Substitutions in an antibody Fv designed against a Paraburkholderia RelE/ParE family toxin

The target was a type II toxin-antitoxin system RelE/ParE family toxin from Paraburkholderia.

Target sequence: MLSIAAERYVDAIVDFCMSLQTFAARGVAREDLLPGLRITHFRKRAIIAYLLDDETVSIVGVFFGGHDYETALGSEEG

Starting Fv, numbered sequentially along each chain: VH: EVQLVESGGGLVQPGGSLRLSCAASGFDFNNNLVTWVRQAPGKGLEWIGYIYGADGNTYYASWAKSRSTISRDTSKNTVYLQMGSLRAEDMAVYYCARFDLDDMMGLDAWGQGTTVTVSS VL: AIRMTQSPSSFSASTGDRVTITCQASESVGFRVSWYQQKPGKAPKLLIYYADDLESGVPSRFSGSGSGTDFTLTISSLQPEDFATYYCAQRTSSTELETVFGGGTKVEIK

Folding the sequences together gives this model.
Amino acid sequence: MLSIAAERYVDAIVDFCMSLQTFAARGVAREDLLPGLRITHFRKRAIIAYLLDDETVSIVGVFFGGHDYETALGSEEG
Amino acid sequence: EVQLVESGGGLVQPGGSLRLSCAASGFDFNNNLVTWVRQAPGKGLEWIGYIYGADGNTYYASWAKSRSTISRDTSKNTVYLQMGSLRAEDMAVYYCARFDLDDMMGLDAWGQGTTVTVSS
Amino acid sequence: AIRMTQSPSSFSASTGDRVTITCQASESVGFRVSWYQQKPGKAPKLLIYYADDLESGVPSRFSGSGSGTDFTLTISSLQPEDFATYYCAQRTSSTELETVFGGGTKVEIK
């Protein structure tokens, strides 16, 4: 069972991710890590990695704290 | 140090038009919606619409859609509101405000407003 | 069209009073409600976002609560600088981000 604060934070992340449907051109393109990859931040706590493929936005990962998302995403190229 | 400064208010005649400017600094247009909100004397806040800085796409309140145009000049970091067919009810203080898409908090930075007076 | 019904429209209060202001959305908006304070001649200032998160620099005497359709702003002990008009606002969806303001609540000195 999530607390009310945790429930709101999860809902806020989902809300943010849904907004990417309309405002997908934000963040920083990281084609060097994965074709079509973009990185954005939610409230300085979370890094949202997503793929922008024409009309489709796909969430690839959500990374918290100082996690090295670049290594996690780049390891798939090996 | 986010700042927004409106200008271009003044006296206009009924049936005329307005063109307001919002000079922005301290934030990246790409991650933000620059929004226009107005307030008639003694009345509440009324949302007009926004422009998405990254691609220039706009979205308007249904009442404003037919007579309003929001645009941007990225080289000047400035957003504009043009509104035609002005009436007495358009007399208001016009604010620009920022919605930060990274935070989704709401309108967290506002300009001081510019006043439009409609009279004959 | 989605509406925010804010109540009361105005009231008088004294310094030290506990103040409660309510908003009701015409349909469920999850936690997508924010609260603004506006003093005469000034631009609005964001106080609360996402139903009950305080904006940076907002005193802890301000709190928000609610989800779905019913939302409340509370000032636990009213201070002289808190006499102002308060607006709730909703975002109509996660994708369009239109803001709909309530009608405002004026808090006057008694």

All structures and substitution effects described here were computational predictions, not measurements.

Step 1. Heavy D102→F + light F31→Y was predicted to be neutral, so the starting Fv remained the template, the best design so far. Heavy D102 had hydrogen-bonded to target T40 and, backbone to backbone, to target R43. Phenylalanine traded both bonds for packing against target H41. Light Y31, still aromatic, lay against target R8 and D11 as its predecessor had.

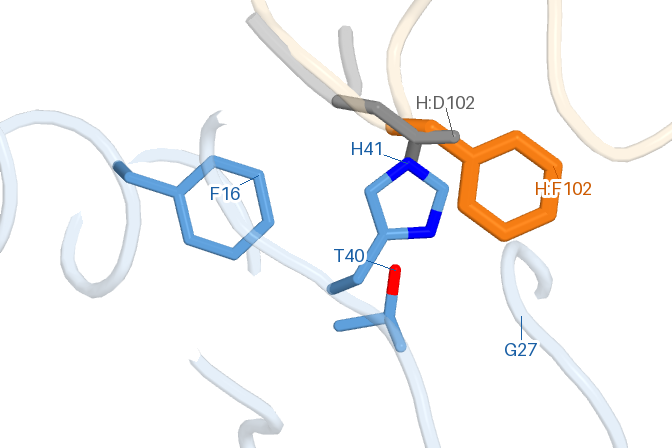
Heavy D102→F beside target F16, G27, T40 and H41, with the old side chain gray, the new one orange and target residues blue. Here and below, any dashes link polar atoms that lie close in one sampled model; the text counts only contacts that most of the models share.

Step 2. Light S93→P + light E96→R left predicted binding essentially unchanged and was not kept. Neither serine nor proline at light 93 engaged the target steadily, and light 96 only grazed target F23 with either charge. Nearby light S94 gained a hydrogen bond to the target D15 backbone and contact with target S19, without net benefit.

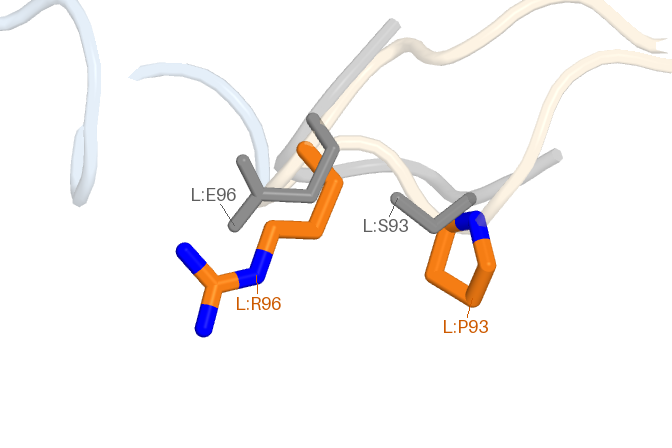
Light S93→P + light E96→R, with no target residue near enough to draw.

Step 3. Heavy Y50→I + light D52→W was neutral in the calculation, and the template stood. The smaller isoleucine lost the tyrosine's contact with target F23, although heavy Y59 now met that ring. Tryptophan stayed against target R8 but could not reproduce the aspartate's salt bridge. New packing, including light F31 against target A12, may have offset the losses.

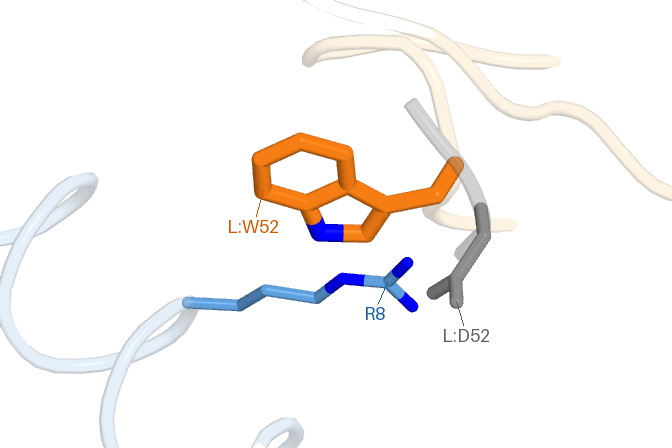
Light D52→W beside target R8.

Step 4. Heavy D102→L + light R91→T was neither favored nor disfavored and was set aside. Leucine kept the backbone hydrogen bond with target R43 but lost the bond to target T40. Threonine gave up the arginine's salt bridge with target D15, and light R32 formed one instead, suggesting that either arginine could supply the countercharge.

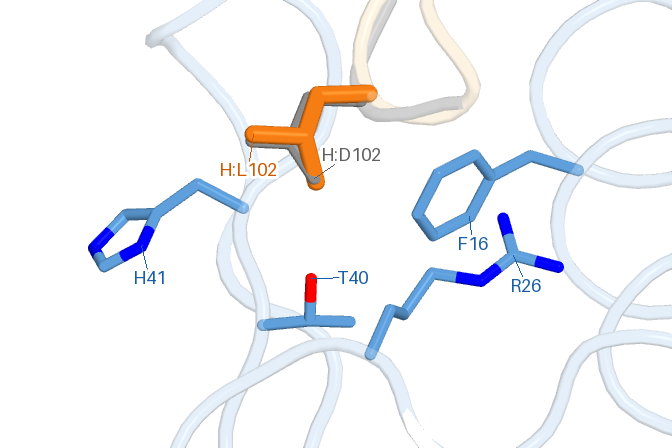
Heavy D102→L among target F16, R26, T40 and H41.

Step 5. Heavy L101→Y + heavy D102→T was predicted to be deleterious and was discarded. Tyrosine still contacted target F23 and R26 but lacked the leucine's backbone hydrogen bond to R26. Threonine lost the aspartate's bonds to target T40 and R43, and heavy D103 also lost its backbone bond to R43. The pair may have displaced CDR-H3 enough to spoil its main-chain hydrogen bonding.

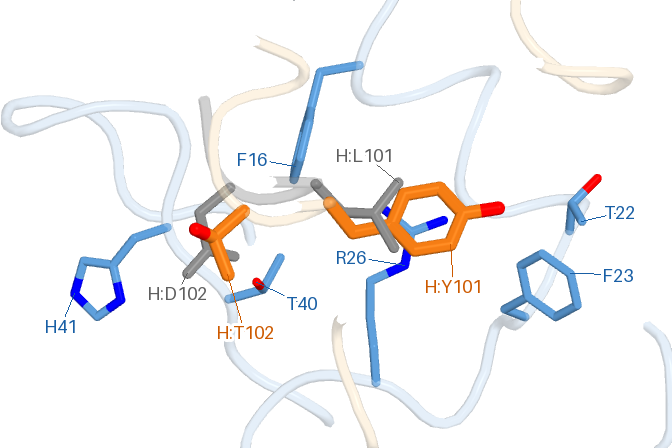
Heavy L101→Y + heavy D102→T near target F16, F23, R26, T40 and H41.

Step 6. With heavy N31→S + light G30→S, predicted binding was about the same, and the template was retained. Heavy N31 had hydrogen-bonded to the target G27 backbone, whereas the shorter serine merely brushed target R26, so that bond appeared dispensable. Light 30 had no stable target contact before or after.

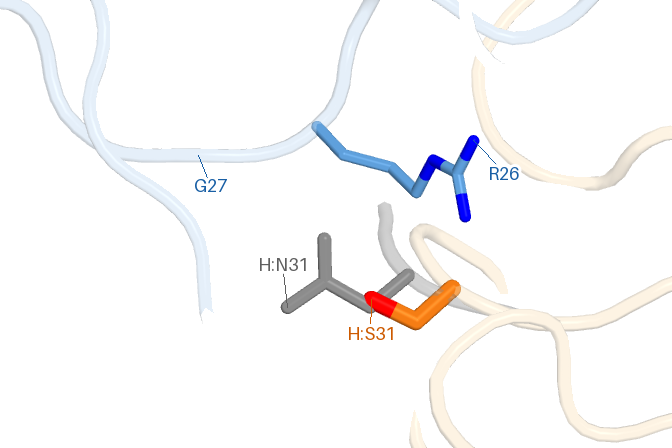
Heavy N31→S beside target R26 and G27.

Step 7. Heavy Y52→W + light Y50→F was computed to be neutral and was not adopted. Tryptophan lost the tyrosine's hydrogen bonds to the backbone of target F23 and R26 but packed against F23 and A25. Light F50, lacking a hydroxyl, no longer bonded to target D11. It rested on target A12 and D15, with a backbone bond to target R8. Neither hydroxyl seemed essential.

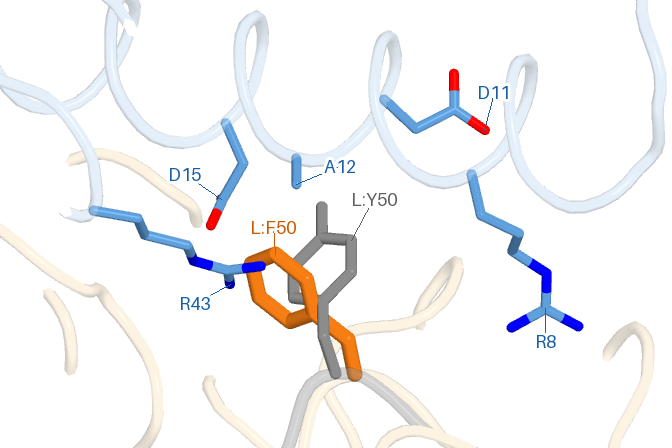
Light Y50→F among target R8, D11, A12, D15 and R43.

Step 8. Heavy M104→Q + light Y50→R made little predicted difference, leaving the template in place. Methionine had packed against target D15, F16 and S19; glutamine kept the F16 contact and hydrogen-bonded to S19. Arginine replaced the tyrosine's hydrogen bonds to target D11 with salt bridges to D11 and D15. However, it also lay near target R43, which lost its contacts with light Y49 and D53. Repulsion may have cancelled the added attraction.

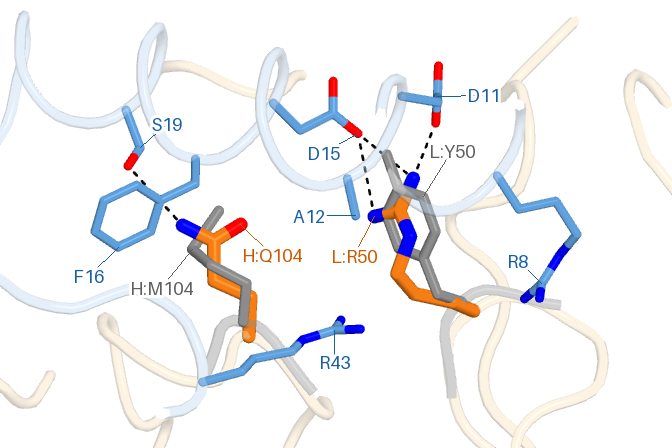
Heavy M104→Q + light Y50→R near target R8, D11, D15, F16, S19 and R43.

Step 9. Heavy N31→S + light D52→E was predicted to be beneficial, and the pair entered the template. Serine again gave up the bond to target G27, while glutamate preserved the aspartate's packing and salt bridge with target R8. Heavy M104 gained contact with target F42, but several polar contacts elsewhere disappeared. Since the serine had been part of a neutral pair in step 6, the longer acid may have met R8 with better geometry, though it was never tested alone.

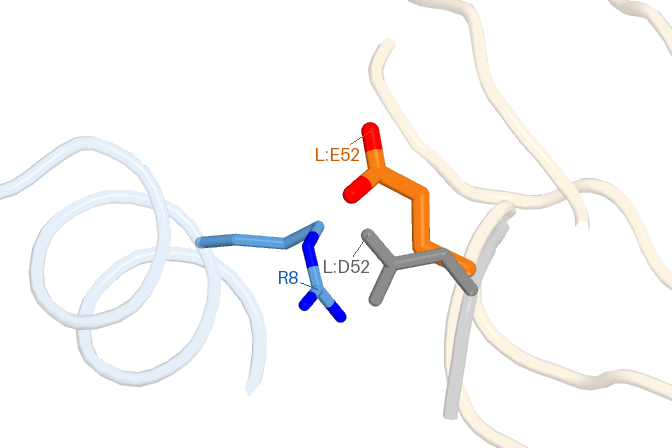
Light D52→E beside target R8.

Step 10. Heavy D103→Q + light S93→P gave stronger predicted binding, and both were carried forward. Glutamine retained the aspartate's packing and backbone bond with target R43, and heavy M104 added its own backbone bond to that residue. Proline just reached target D15, which serine had not, and light S94 bonded to the D15 backbone as in step 2. Proline may have stiffened CDR-L3, but it had brought no gain in that earlier pair, so the credit could not be divided.

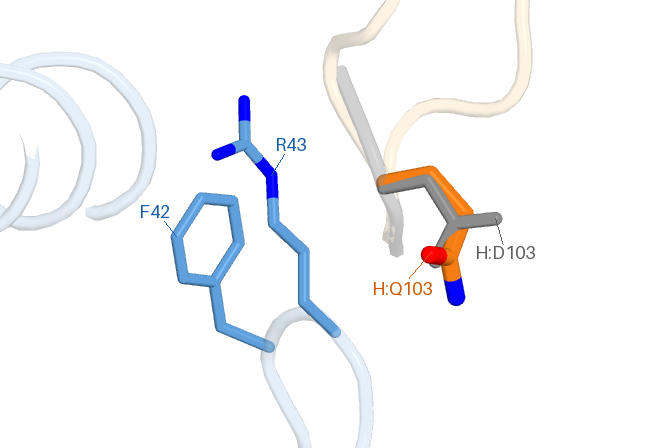
Heavy D103→Q beside target F42 and R43.

Step 11. Light D53→Y + light P93→Y was disfavored by the calculation and dropped. Light Y53 packed against target R8 where aspartate had formed a salt bridge. Light Y93 lay against target D15 and M18, extending the proline's marginal contact. Backbone bonds from heavy M104 to target R43 and from light Y50 to target R8 were lost. Added aromatic surface apparently did not repay the missing polar interactions.

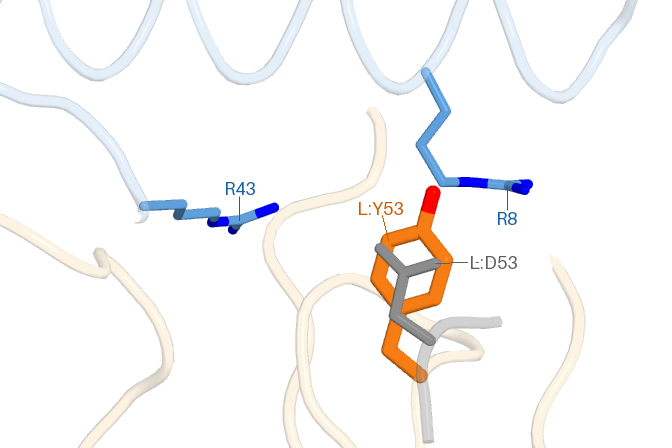
Light D53→Y beside target R8 and R43.

Step 12. After heavy L33→S + heavy D102→E, predicted binding was weaker, so the template was unchanged. The small, polar serine abandoned the leucine's hydrophobic contact with target F23. Glutamate kept the backbone bond with target R43 but lost the salt bridge that aspartate made with target R26 in this template. Heavy L101 also stopped packing against R26. Either substitution could have contributed.

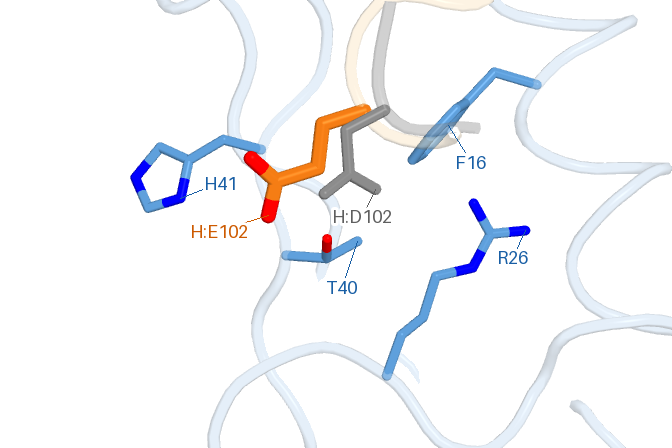
Heavy D102→E among target F16, R26, T40 and H41.

Step 13. Heavy D102→E + light L97→Y was predicted to be neutral and was not retained. Glutamate again lacked the salt bridge with target R26. Light L97 had contacted only target F23, whereas the larger tyrosine also reached target S19 and T22. Either the glutamate cost little, or the broader packing compensated for it.

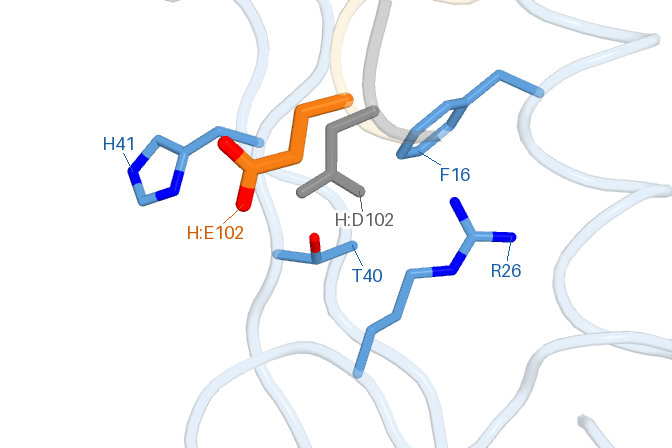
Heavy D102→E with target F16, R26, T40 and H41.

Step 14. Heavy L101→F + heavy D102→E weakened predicted binding and was rejected. Like tyrosine in step 5, phenylalanine preserved packing with target F23 and R26 but lost the backbone bond to R26. The heavy 102 salt bridge to R26 and the heavy M104 backbone bond to target R43 also vanished. An aromatic ring may have fitted heavy 101 poorly, although both examples came with a substitution at heavy 102.

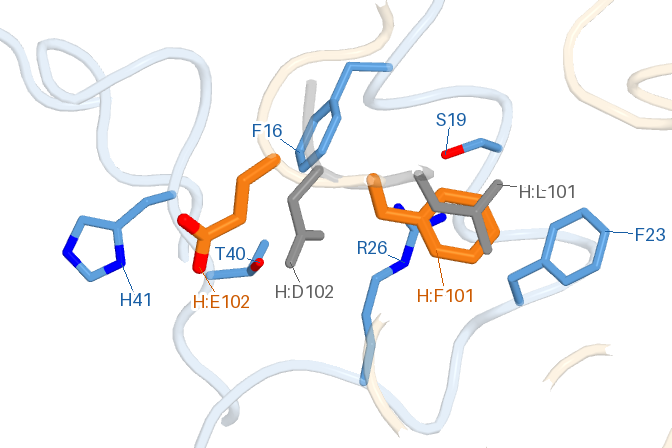
Heavy L101→F + heavy D102→E near target F16, F23, R26, T40 and H41.

Step 15. Heavy A54→G + light Y50→G was favored by the calculation and joined the template. Light Y50 had packed against target R8, D11 and A12 and hydrogen-bonded to the latter two; glycine kept only the backbone bond to R8. Heavy 54 skimmed target A25 in both forms, while heavy N30 and Y52 gained packing with A25, and heavy D102 with target F16. The lost contacts did not explain the benefit, but removing bulk may have let the heavy chain settle closer.

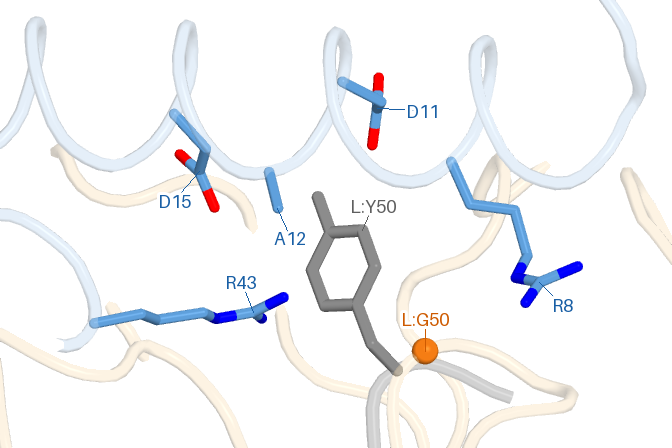
Light Y50→G among target R8, D11, A12, D15 and R43.

Step 16. Light T92→E + light E96→R was computed to be deleterious and was not kept. Light 92 made no lasting target contact in either form, and arginine at light 96 gained only a glancing contact with target F23. Light S94 lost its backbone bond to target D15, and the new packing by heavy N30 and D102 disappeared. Direct contacts did not account for the result, which may have reflected a shift in CDR-L3.

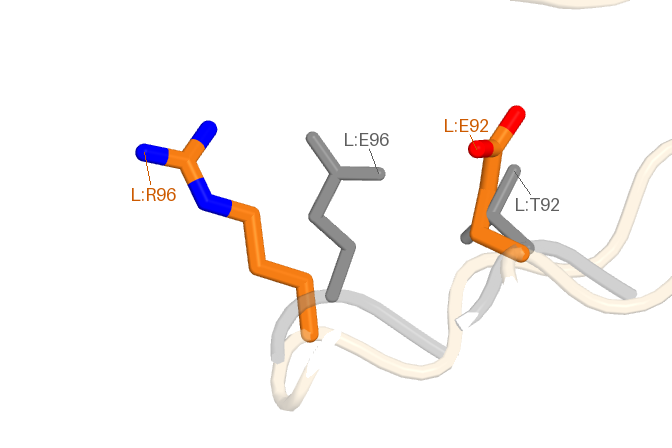
Light T92→E + light E96→R, with no target residue within drawing range.

Step 17. Heavy L33→F + light F31→S made predicted binding much weaker and was discarded. Heavy F33 still met target F23, as leucine had. Light F31 had covered target E7, R8 and D11 along the helix, whereas serine scarcely reached R8. Losing that aromatic surface was a plausible cause. However, heavy-chain packing with target A25 and F16 also diminished, and crowding by the larger heavy F33 could not be excluded.

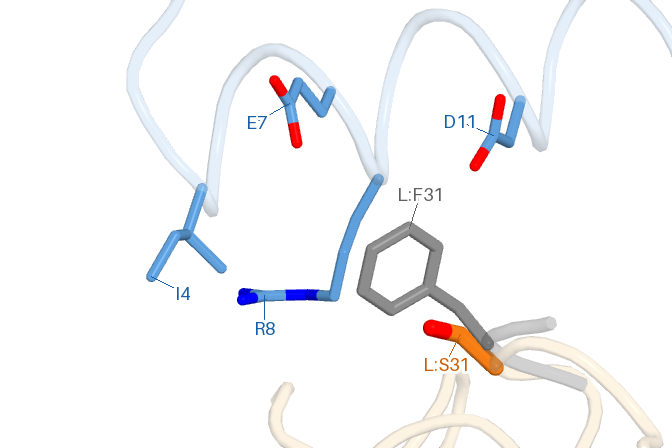
Light F31→S beside target I4, E7, R8 and D11.

The best design was the template from step 15, carrying heavy N31→S + A54→G + D103→Q and light Y50→G + D52→E + S93→P. Its predicted binding was much stronger than that of the starting Fv, and its interface was modelled with moderate confidence.

Final Fv: VH: EVQLVESGGGLVQPGGSLRLSCAASGFDFNSNLVTWVRQAPGKGLEWIGYIYGGDGNTYYASWAKSRSTISRDTSKNTVYLQMGSLRAEDMAVYYCARFDLDQMMGLDAWGQGTTVTVSS VL: AIRMTQSPSSFSASTGDRVTITCQASESVGFRVSWYQQKPGKAPKLLIYGAEDLESGVPSRFSGSGSGTDFTLTISSLQPEDFATYYCAQRTPSTELETVFGGGTKVEIK

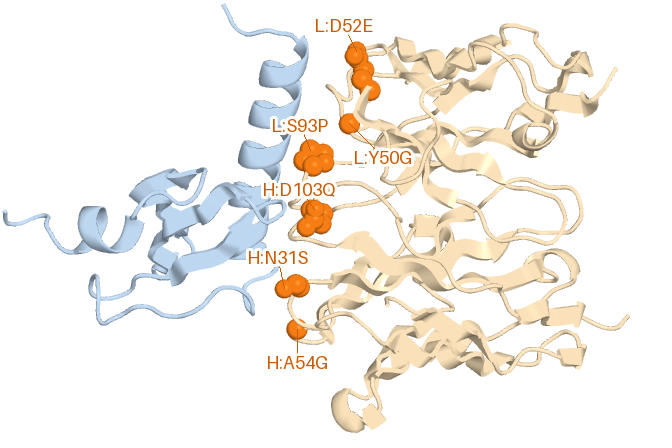
The final complex, with the target pale blue, the binder pale orange and side chains differing from the start shown as orange spheres.

Overall, the predictions favored a hydrophobic surround for target F23, supplied by heavy L33, Y50, Y52 and L101 and light L97. They also favored a CDR-H3 backbone bonded to target R26 and R43, with leucine at heavy 101, aspartate at 102 pairing with R26, glutamine at 103, and methionine at 104 against target F16 and F42. Along the target helix, the preferred arrangement had an aromatic residue at light 31, acids at light 52 and 53 for target R8, and glycine at light 50. Target D15 was met by a light-chain arginine and by light S94, next to proline at light 93.

Because substitutions came in pairs, these individual preferences remained inferences. The changes to avoid, judging from the disfavored pairs, were aromatic residues at heavy 101, serine at light 31 or heavy 33, phenylalanine at heavy 33, tyrosines at light 53 and 93 together, and the combined charge changes at light 92 and 96.